# Substitutions in a minibinder against a bacterial Aha1-like domain

A tryptophan on a β-strand marks this site, together with a neighbouring histidine and a nearby phenylalanine, while loops and helices supply the surrounding surface. The target is a bacterial Activator of Hsp90 ATPase homologue 1/2-like C-terminal domain-containing protein, and the binder is a helical miniprotein of 65 residues.

Target sequence: MKDLTVNKTYGTFTSESEVRFQRLLPGPIETVWEYLVDSEKRGTWLAKGTMELKVGGKVELNFLHSSLSEEKTYPDRFKAMENGISGVETITAIEAPRLLSFTWHPNSEVRFELEEKGEDVLLTLRHYKLTDEFGKLMVSSGWHTHLDILVSKLYRESVPKFWQTFAKHETAYGEKLKITAKK

Starting binder: MKLLDLLTPEELEIVEDAAYGIELFMYLLAKRTVKKAMKRKGVKMSEKEFNEQVDELMKELKRRR

Computed backbone of the complex, before any changes:
Amino acid sequence: MKDLTVNKTYGTFTSESEVRFQRLLPGPIETVWEYLVDSEKRGTWLAKGTMELKVGGKVELNFLHSSLSEEKTYPDRFKAMENGISGVETITAIEAPRLLSFTWHPNSEVRFELEEKGEDVLLTLRHYKLTDEFGKLMVSSGWHTHLDILVSKLYRESVPKFWQTFAKHETAYGEKLKITAKK
Amino acid sequence: MKLLDLLTPEELEIVEDAAYGIELFMYLLAKRTVKKAMKRKGVKMSEKEFNEQVDELMKELKRRR
């Protein structure tokens, strides 16, 4: 019997500047890797965009949150992004199919590590150099929501509504961080 | 010329919000807002210079609080 309890856990604030998530995903590791590096597959849970797969390579990220789930209505405070928002980041480390990290402007970085666990893959996401409290709230809530979608798609389960799920997680992380989301 | 001087009061509020709660989406929204103002005023610069000036603007606005 496979224990998937880890897939429901909150991110852990491992330091004042870092949050960590862990998720157990169905293998093989190369399949999960493609969901990190392939534009179309990454676009199903995070953002489309090409990657130059080398240290210093460009990471194009084209976010369209309404494309990730059936939910189409953006909260008022994110309405400016309803037609998409895009940016470019830079790969800081890559060792296929186990390690990918890239910048997350303005001052932080995200790192994905994949480890085989039998037929499954343990994904560890760390987001570090987070110096801003509201930034920590946004990053934690966002990654949790995106990871919920990734897990659901890889297990072929119903995909949660993005903004409703984000709002739930934001309340939980706001409580954990002792801050209130800006309205 | 300073990017701050290009912004309408509404645009300034967006960029100020980004400076106080810095994360990628707010950063990208601030950059889009500044680019809109630059286009309106006919201001052009390289992408490198633009990014540097936006970073300086964000730092200045954060200091004001």
């Amino acid at each position: 019997m496979k224990d998937l309890t880890v897939n429901k856990t909150y991110g852990t604030f491992t330091s004042e500047s870092e949050v960590r998530f862990q998720r157990l995903l169905p293998g093989p590791i190369e399949t999960v890797w493609e969901y990190l590096v392939d534009s179309e597959k990454r676009g199903t849970w995070l953002a489309k965009g090409t990657m130059e797969l080398k240290v210093g390579g460009k990471v194009e990220l084209n976010f369209l949150h309404s494309s990730l789930s059936e939910e189409k209505t953006y909260p008022d405070r994110f309405k400016a992004m309803e037609n998409g928002i895009s940016g470019v980041e830079t790969i800081t480390a890559i060792e296929a199919p186990r390690l990918l990290s890239f910048t997350w402007h303005p001052n932080s970085e995200v790192r994905f590590e994949l480890e085989e666990k039998g037929e499954d893959v343990l994904l560890t996401l760390r987001h570090y150099k987070l110096t801003d409290e509201f930034g920590k709230l946004m990053v934690s809530s966002g990654w949790h929501t995106h990871l919920d979608i990734l897990v659901s798609k890889l297990y072929r389960e119903s995909v949660p509504k993005f903004w409703q799920t984000f709002a739930k997680h934001e309340t939980a992380y706001g409580e954990k961080l002792k801050i209130t989301a800006k309205k | 010329m300073k990017l701050l001087d290009l912004l309408t009061p509404e645009e300034l509020e967006i960029v100020e919000d980004a400076a106080y709660g810095i994360e990628l989406f707010m950063y990208l929204l601030a950059k889009r807002t500044v680019k809109k103002a630059m286009k309106r005023k006919g201001v052009k610069m390289s992408e490198k210079e633009f990014n540097e000036q936006v970073d300086e603007l964000m730092k200045e606005l954060k200091r004001r609080r």

All the structures, and every gain, loss or lack of change described here, were computed rather than measured.

## Helix 3 against the target's sheet

In the starting model, binder helix 3 laid L24, F25 and L28 against the target's strands. The first mutant, L24Q, came out behind the start in the prediction. The leucine had nestled among target F63, W104 and H105, with a backbone hydrogen bond to H105. The glutamine version could not be placed reliably, perhaps because an amide is costly to bury among aromatic rings.

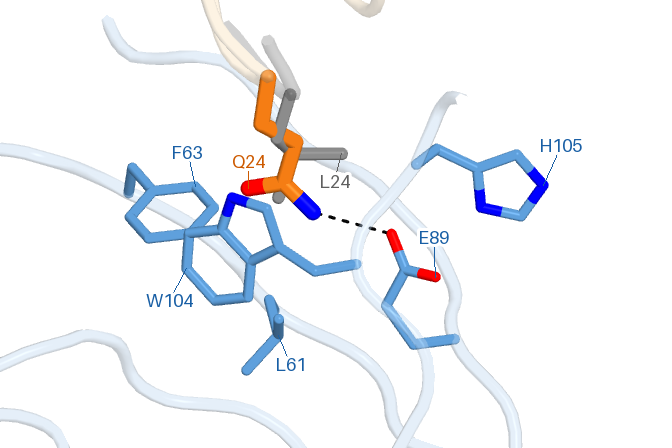
L24Q beside target F63, W104 and H105, with the old side chain in gray, the new one in orange and target residues in blue. These views use one predicted model apiece and draw its polar contacts as dashes; a bond that most other predictions lack is treated as absent in the text.

F25M was predicted to strengthen binding greatly and became the running best. Phenylalanine had touched target F63, H65, M81 and I85, whereas methionine kept only F63. However, binder I22 now reached target D132, and binder E23 met target V139 and hydrogen-bonded to W104. Removing the rigid ring may have let the adjacent binder loop settle.

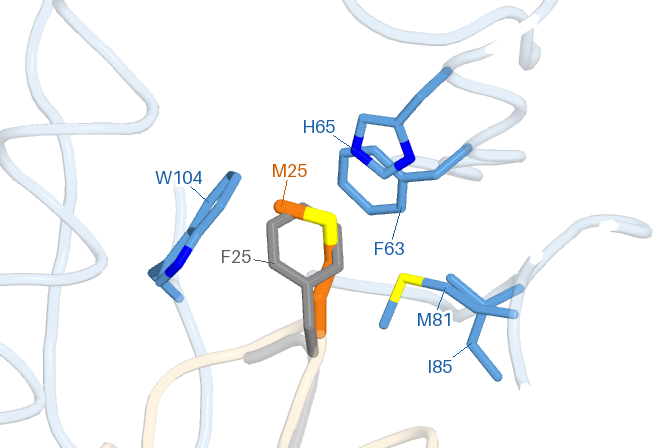
F25M with target F63, H65, M81 and I85.

G21A+M25Q came out ahead in the prediction, and both substitutions were carried forward. Alanine rested against target F134, which glycine had only grazed. Glutamine kept the contact with target F63 and added a hydrogen bond to H65, a plausible use for a polar tip at the edge of an aromatic patch. Either substitution could have supplied the gain.

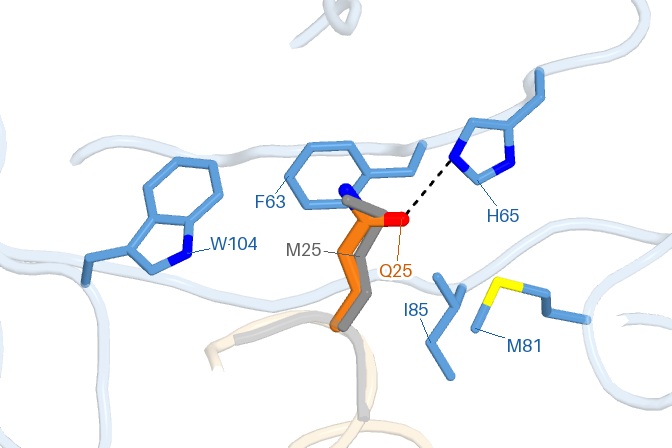
M25Q near target F63 and H65.

Q25M+Y27F+L29I finished about level with the running best in the prediction and was not kept. Methionine traded the bond to target H65 for contact with M81, while binder F27 lost target P106 and binder I29 lost target M81. New contacts elsewhere, including a hydrogen bond from binder Y20 to the backbone of target T180, may have compensated.

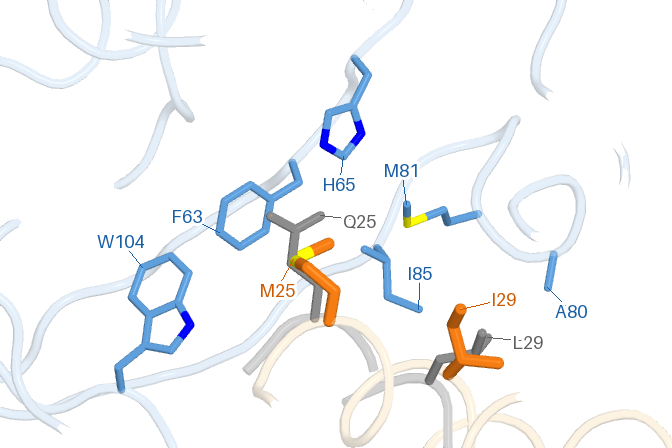
Q25M and L29I with target F63, H65, A80 and M81.

Q25M+K48E was predicted to weaken binding. The bond to target H65 disappeared again, binder E23 lost target V139, and binder M26 lost target M81. Binder position 48, in helix 4, made no lasting target contact as either residue. The lost contacts pointed toward methionine, but an indirect cost of the charge reversal could not be excluded.

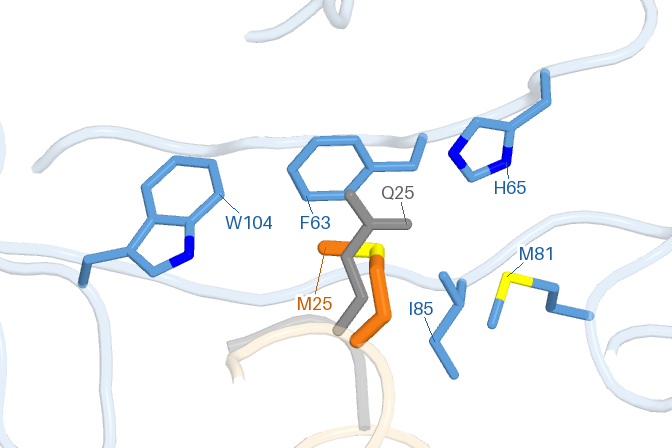
Q25M among target F63, H65 and M81.

With Y20W+L24F, the design fell far behind in the prediction. Tryptophan, in helix 2, touched target F134 and K182 just as tyrosine had. Phenylalanine kept leucine's partners and also reached target L61 and G87, but binder M26 and Y27 lost target M81 and P106, respectively. The added bulk may have disturbed the seating of helix 3.

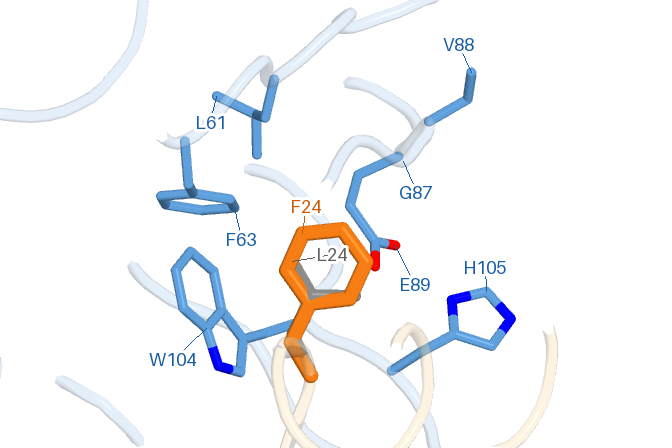
L24F surrounded by target L61, F63, G87, E89, W104 and H105.

Q25M+Y27F+K48E came out behind the running best in the prediction. Binder F27 preserved tyrosine's contacts with target H105 and P106, and binder E48 found no steady partner. The bond to target H65 was lost, as were contacts from binder E23, L24 and M26 to target V139, E89 and F78, respectively. Both mutants containing Q25M+K48E had thus fallen behind, without separating those two substitutions.

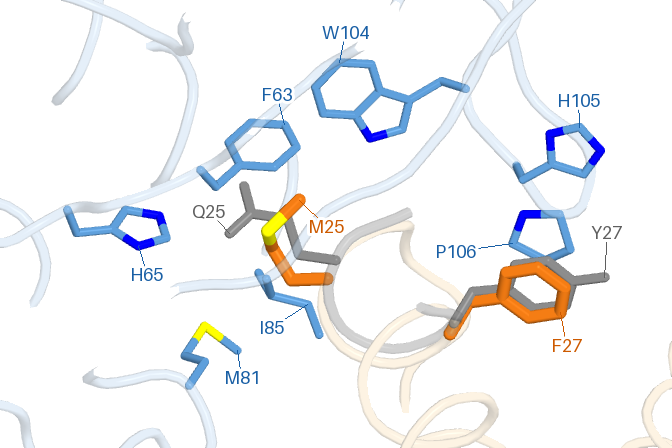
Q25M and Y27F alongside target F63, H65, H105 and P106.

## The flanking loops and the aromatic pocket

L29I alone left predicted binding essentially unchanged and was not adopted. Isoleucine retained the contacts with target loop residues A80 and M81 and added I85. This patch seemed to accept either branching pattern, and the extra contact brought no clear benefit.

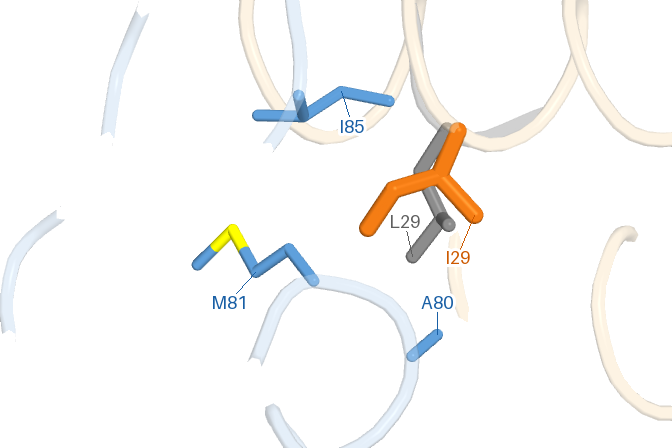
L29I facing target A80, M81 and I85.

The prediction for A21G+L29I was also about even, so the running best stood. Glycine gave up alanine's steady contact with target F134, while isoleucine touched target M81 and I85 but not A80. Since L29I alone had been neutral, the alanine methyl appeared to matter little, hinting that glutamine had contributed more to G21A+M25Q.

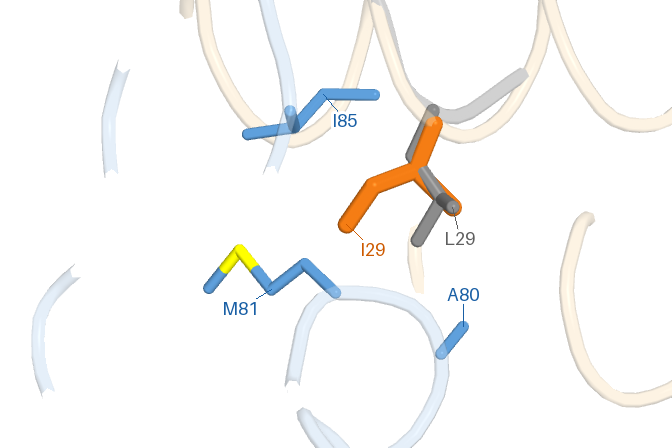
L29I and target residues A80, M81 and I85.

On its own, L24F was predicted to weaken binding. The ring again added target L61 and G87 to leucine's partners and kept the backbone bond to H105, so the contacts did not explain the loss. A strained fit was one possibility. The drop was smaller than for Y20W+L24F, suggesting that tryptophan had added a cost in that pair.

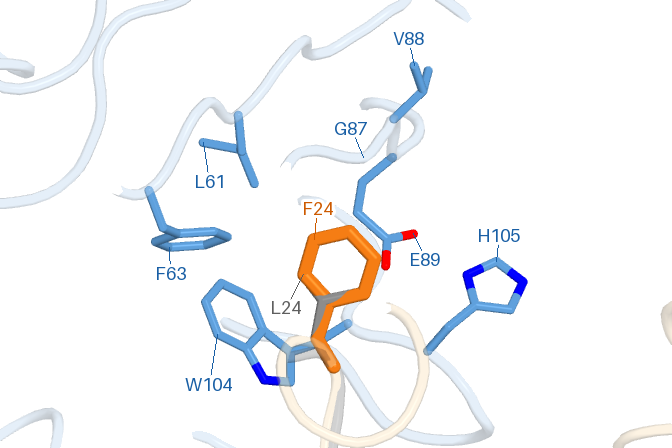
L24F with target L61, F63, G87 and W104.

I22M+L29S+K62Y made no appreciable difference to predicted binding and was set aside. In the binder loop, methionine kept target P106 but lost the contact and backbone hydrogen bond with D132. Serine retained only target M81, and tyrosine in helix 4 replaced a salt bridge to target D132 with a hydrogen bond and packing. Binder D17 also lost its salt bridge to target K182. Gains such as a hydrogen bond from binder Q25 to target H146 may have balanced these losses.

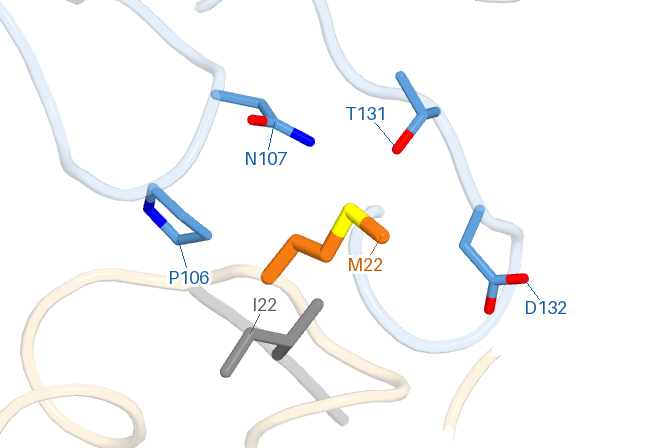
I22M next to target P106 and D132.

## Around target H105 and H65

Y27F+L29I+F50L came out ahead in the prediction and became the running best. Binder F27 stayed against target H105 but left P106, I29 added target I85, and position 50 in helix 4 had no stable target contact before or after. Target H105 lost its packing with binder L24, kept their backbone bond, and gained packing and a hydrogen bond with binder D55. The smaller residue at 50 might have helped helix 4 approach, but F50L was never tested alone, so the credit belonged to the combination.

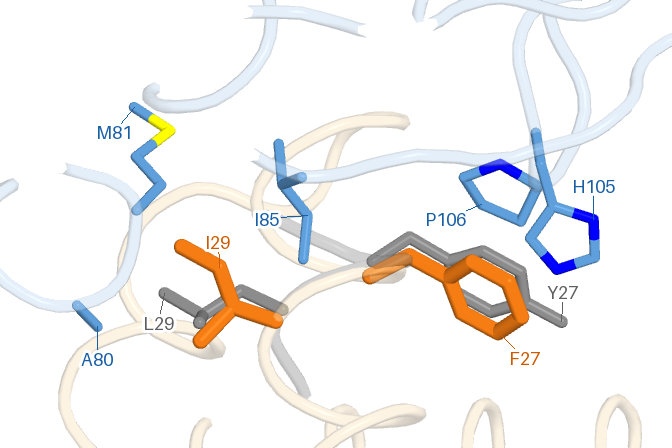
Y27F and L29I with target A80, M81, I85, H105 and P106.

L24P+Q25P+E56K was predicted to weaken binding severely. The binder sat differently on the target, and although both prolines touched target F63, the hydrogen bonds to H105 and H65 were gone. Proline lacks an amide hydrogen and restricts the backbone, so the pair probably distorted the start of helix 3. Binder position 56 had no steady target partner in either form.

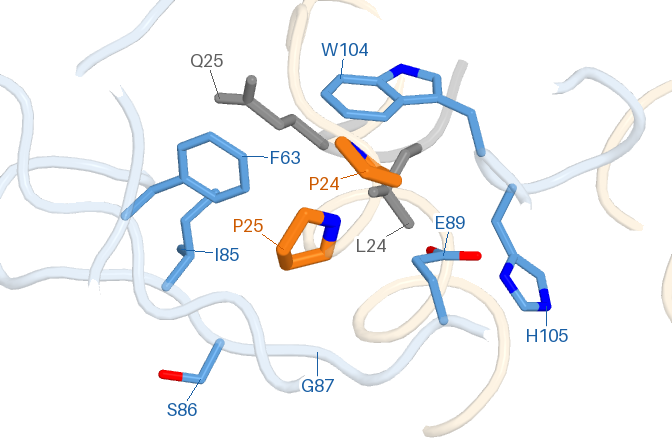
L24P and Q25P near target F63, I85, W104 and H105.

Q25E proved neutral in the prediction, and glutamine was retained. Glutamate likewise lay against target F63 and hydrogen-bonded to H65, suggesting that this edge tolerated a negative charge. Binder D55 let go of target H105, while binder L24, F27 and L28 gained contacts with target H105, P106 and F63, respectively.

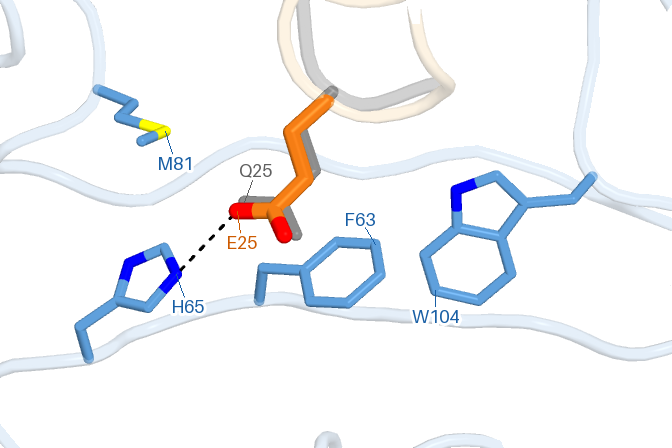
Q25E beside target F63 and H65.

L24V+L28V landed far behind in the prediction. Binder L24 had fitted against target F63, E89 and W104, and binder L28 had covered the target strand from I85 to G87. With the valines, no dependable binding arrangement emerged. Valine is shorter and less favourable in a helix, so reach and stability may both have suffered, though each position's share was unresolved.

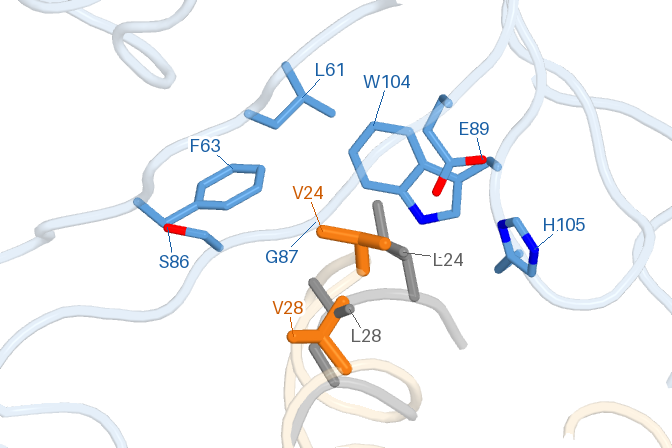
L24V and L28V with target F63, S86, G87, E89 and W104.

Q25T+I29L neither strengthened nor weakened predicted binding appreciably and was not kept. Threonine touched target F63 without bonding to H65, and leucine held only target A80. The surrounding contacts shifted as they had with Q25E. The bond to target H65 therefore appeared dispensable in this background.

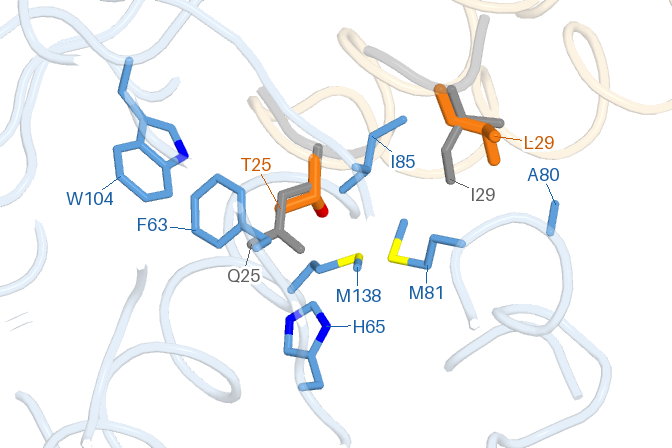
Q25T and I29L among target F63, H65, A80, M81 and I85.

## The interface as a whole

The best design overall was the one produced by Y27F+L29I+F50L. It differed from the start by G21A+F25Q+Y27F+L29I+F50L and came out far ahead of it in the prediction, with a confidently modelled interface.

Final binder: MKLLDLLTPEELEIVEDAAYAIELQMFLIAKRTVKKAMKRKGVKMSEKELNEQVDELMKELKRRR

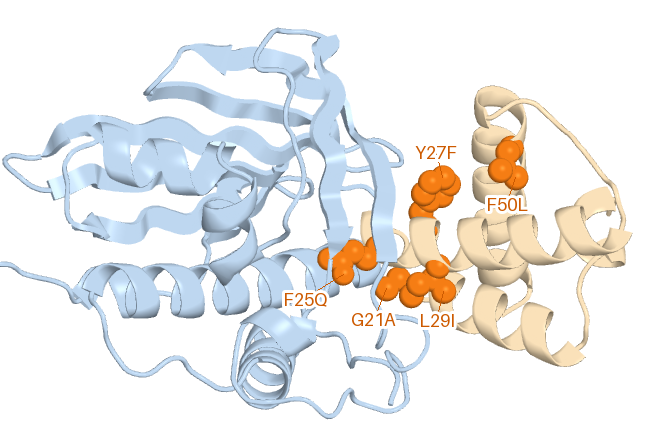
The final complex, with the target in pale blue, the binder in pale orange and the side chains that differ from the start as orange spheres.

The predictions favored leucine at binder position 24, seated against target F63 and W104 with its backbone bonded to H105. Leucine at 28 covered the adjoining strand, though it was never varied alone. At binder position 25, they favored something smaller than phenylalanine: glutamine and glutamate served comparably, as did threonine alongside I29L. Binder position 27 presented an aromatic ring to target H105, and phenylalanine there did best in combination with I29 and L50. Positions 21 and 29 were otherwise forgiving.

Around this core, binder E23 hydrogen-bonded to target W104, binder R32 to the backbone of target A80 and G84, and binder D55 to target H105, although none was tested by substitution. The salt bridges from binder D17 and K62 appeared replaceable. The predictions argued against glutamine or phenylalanine at binder position 24 and against the pairs Q25M+K48E, Y20W+L24F, L24P+Q25P and L24V+L28V. They favored a well-seated helix 3 with side chains of the right size over one that simply touched more of the target.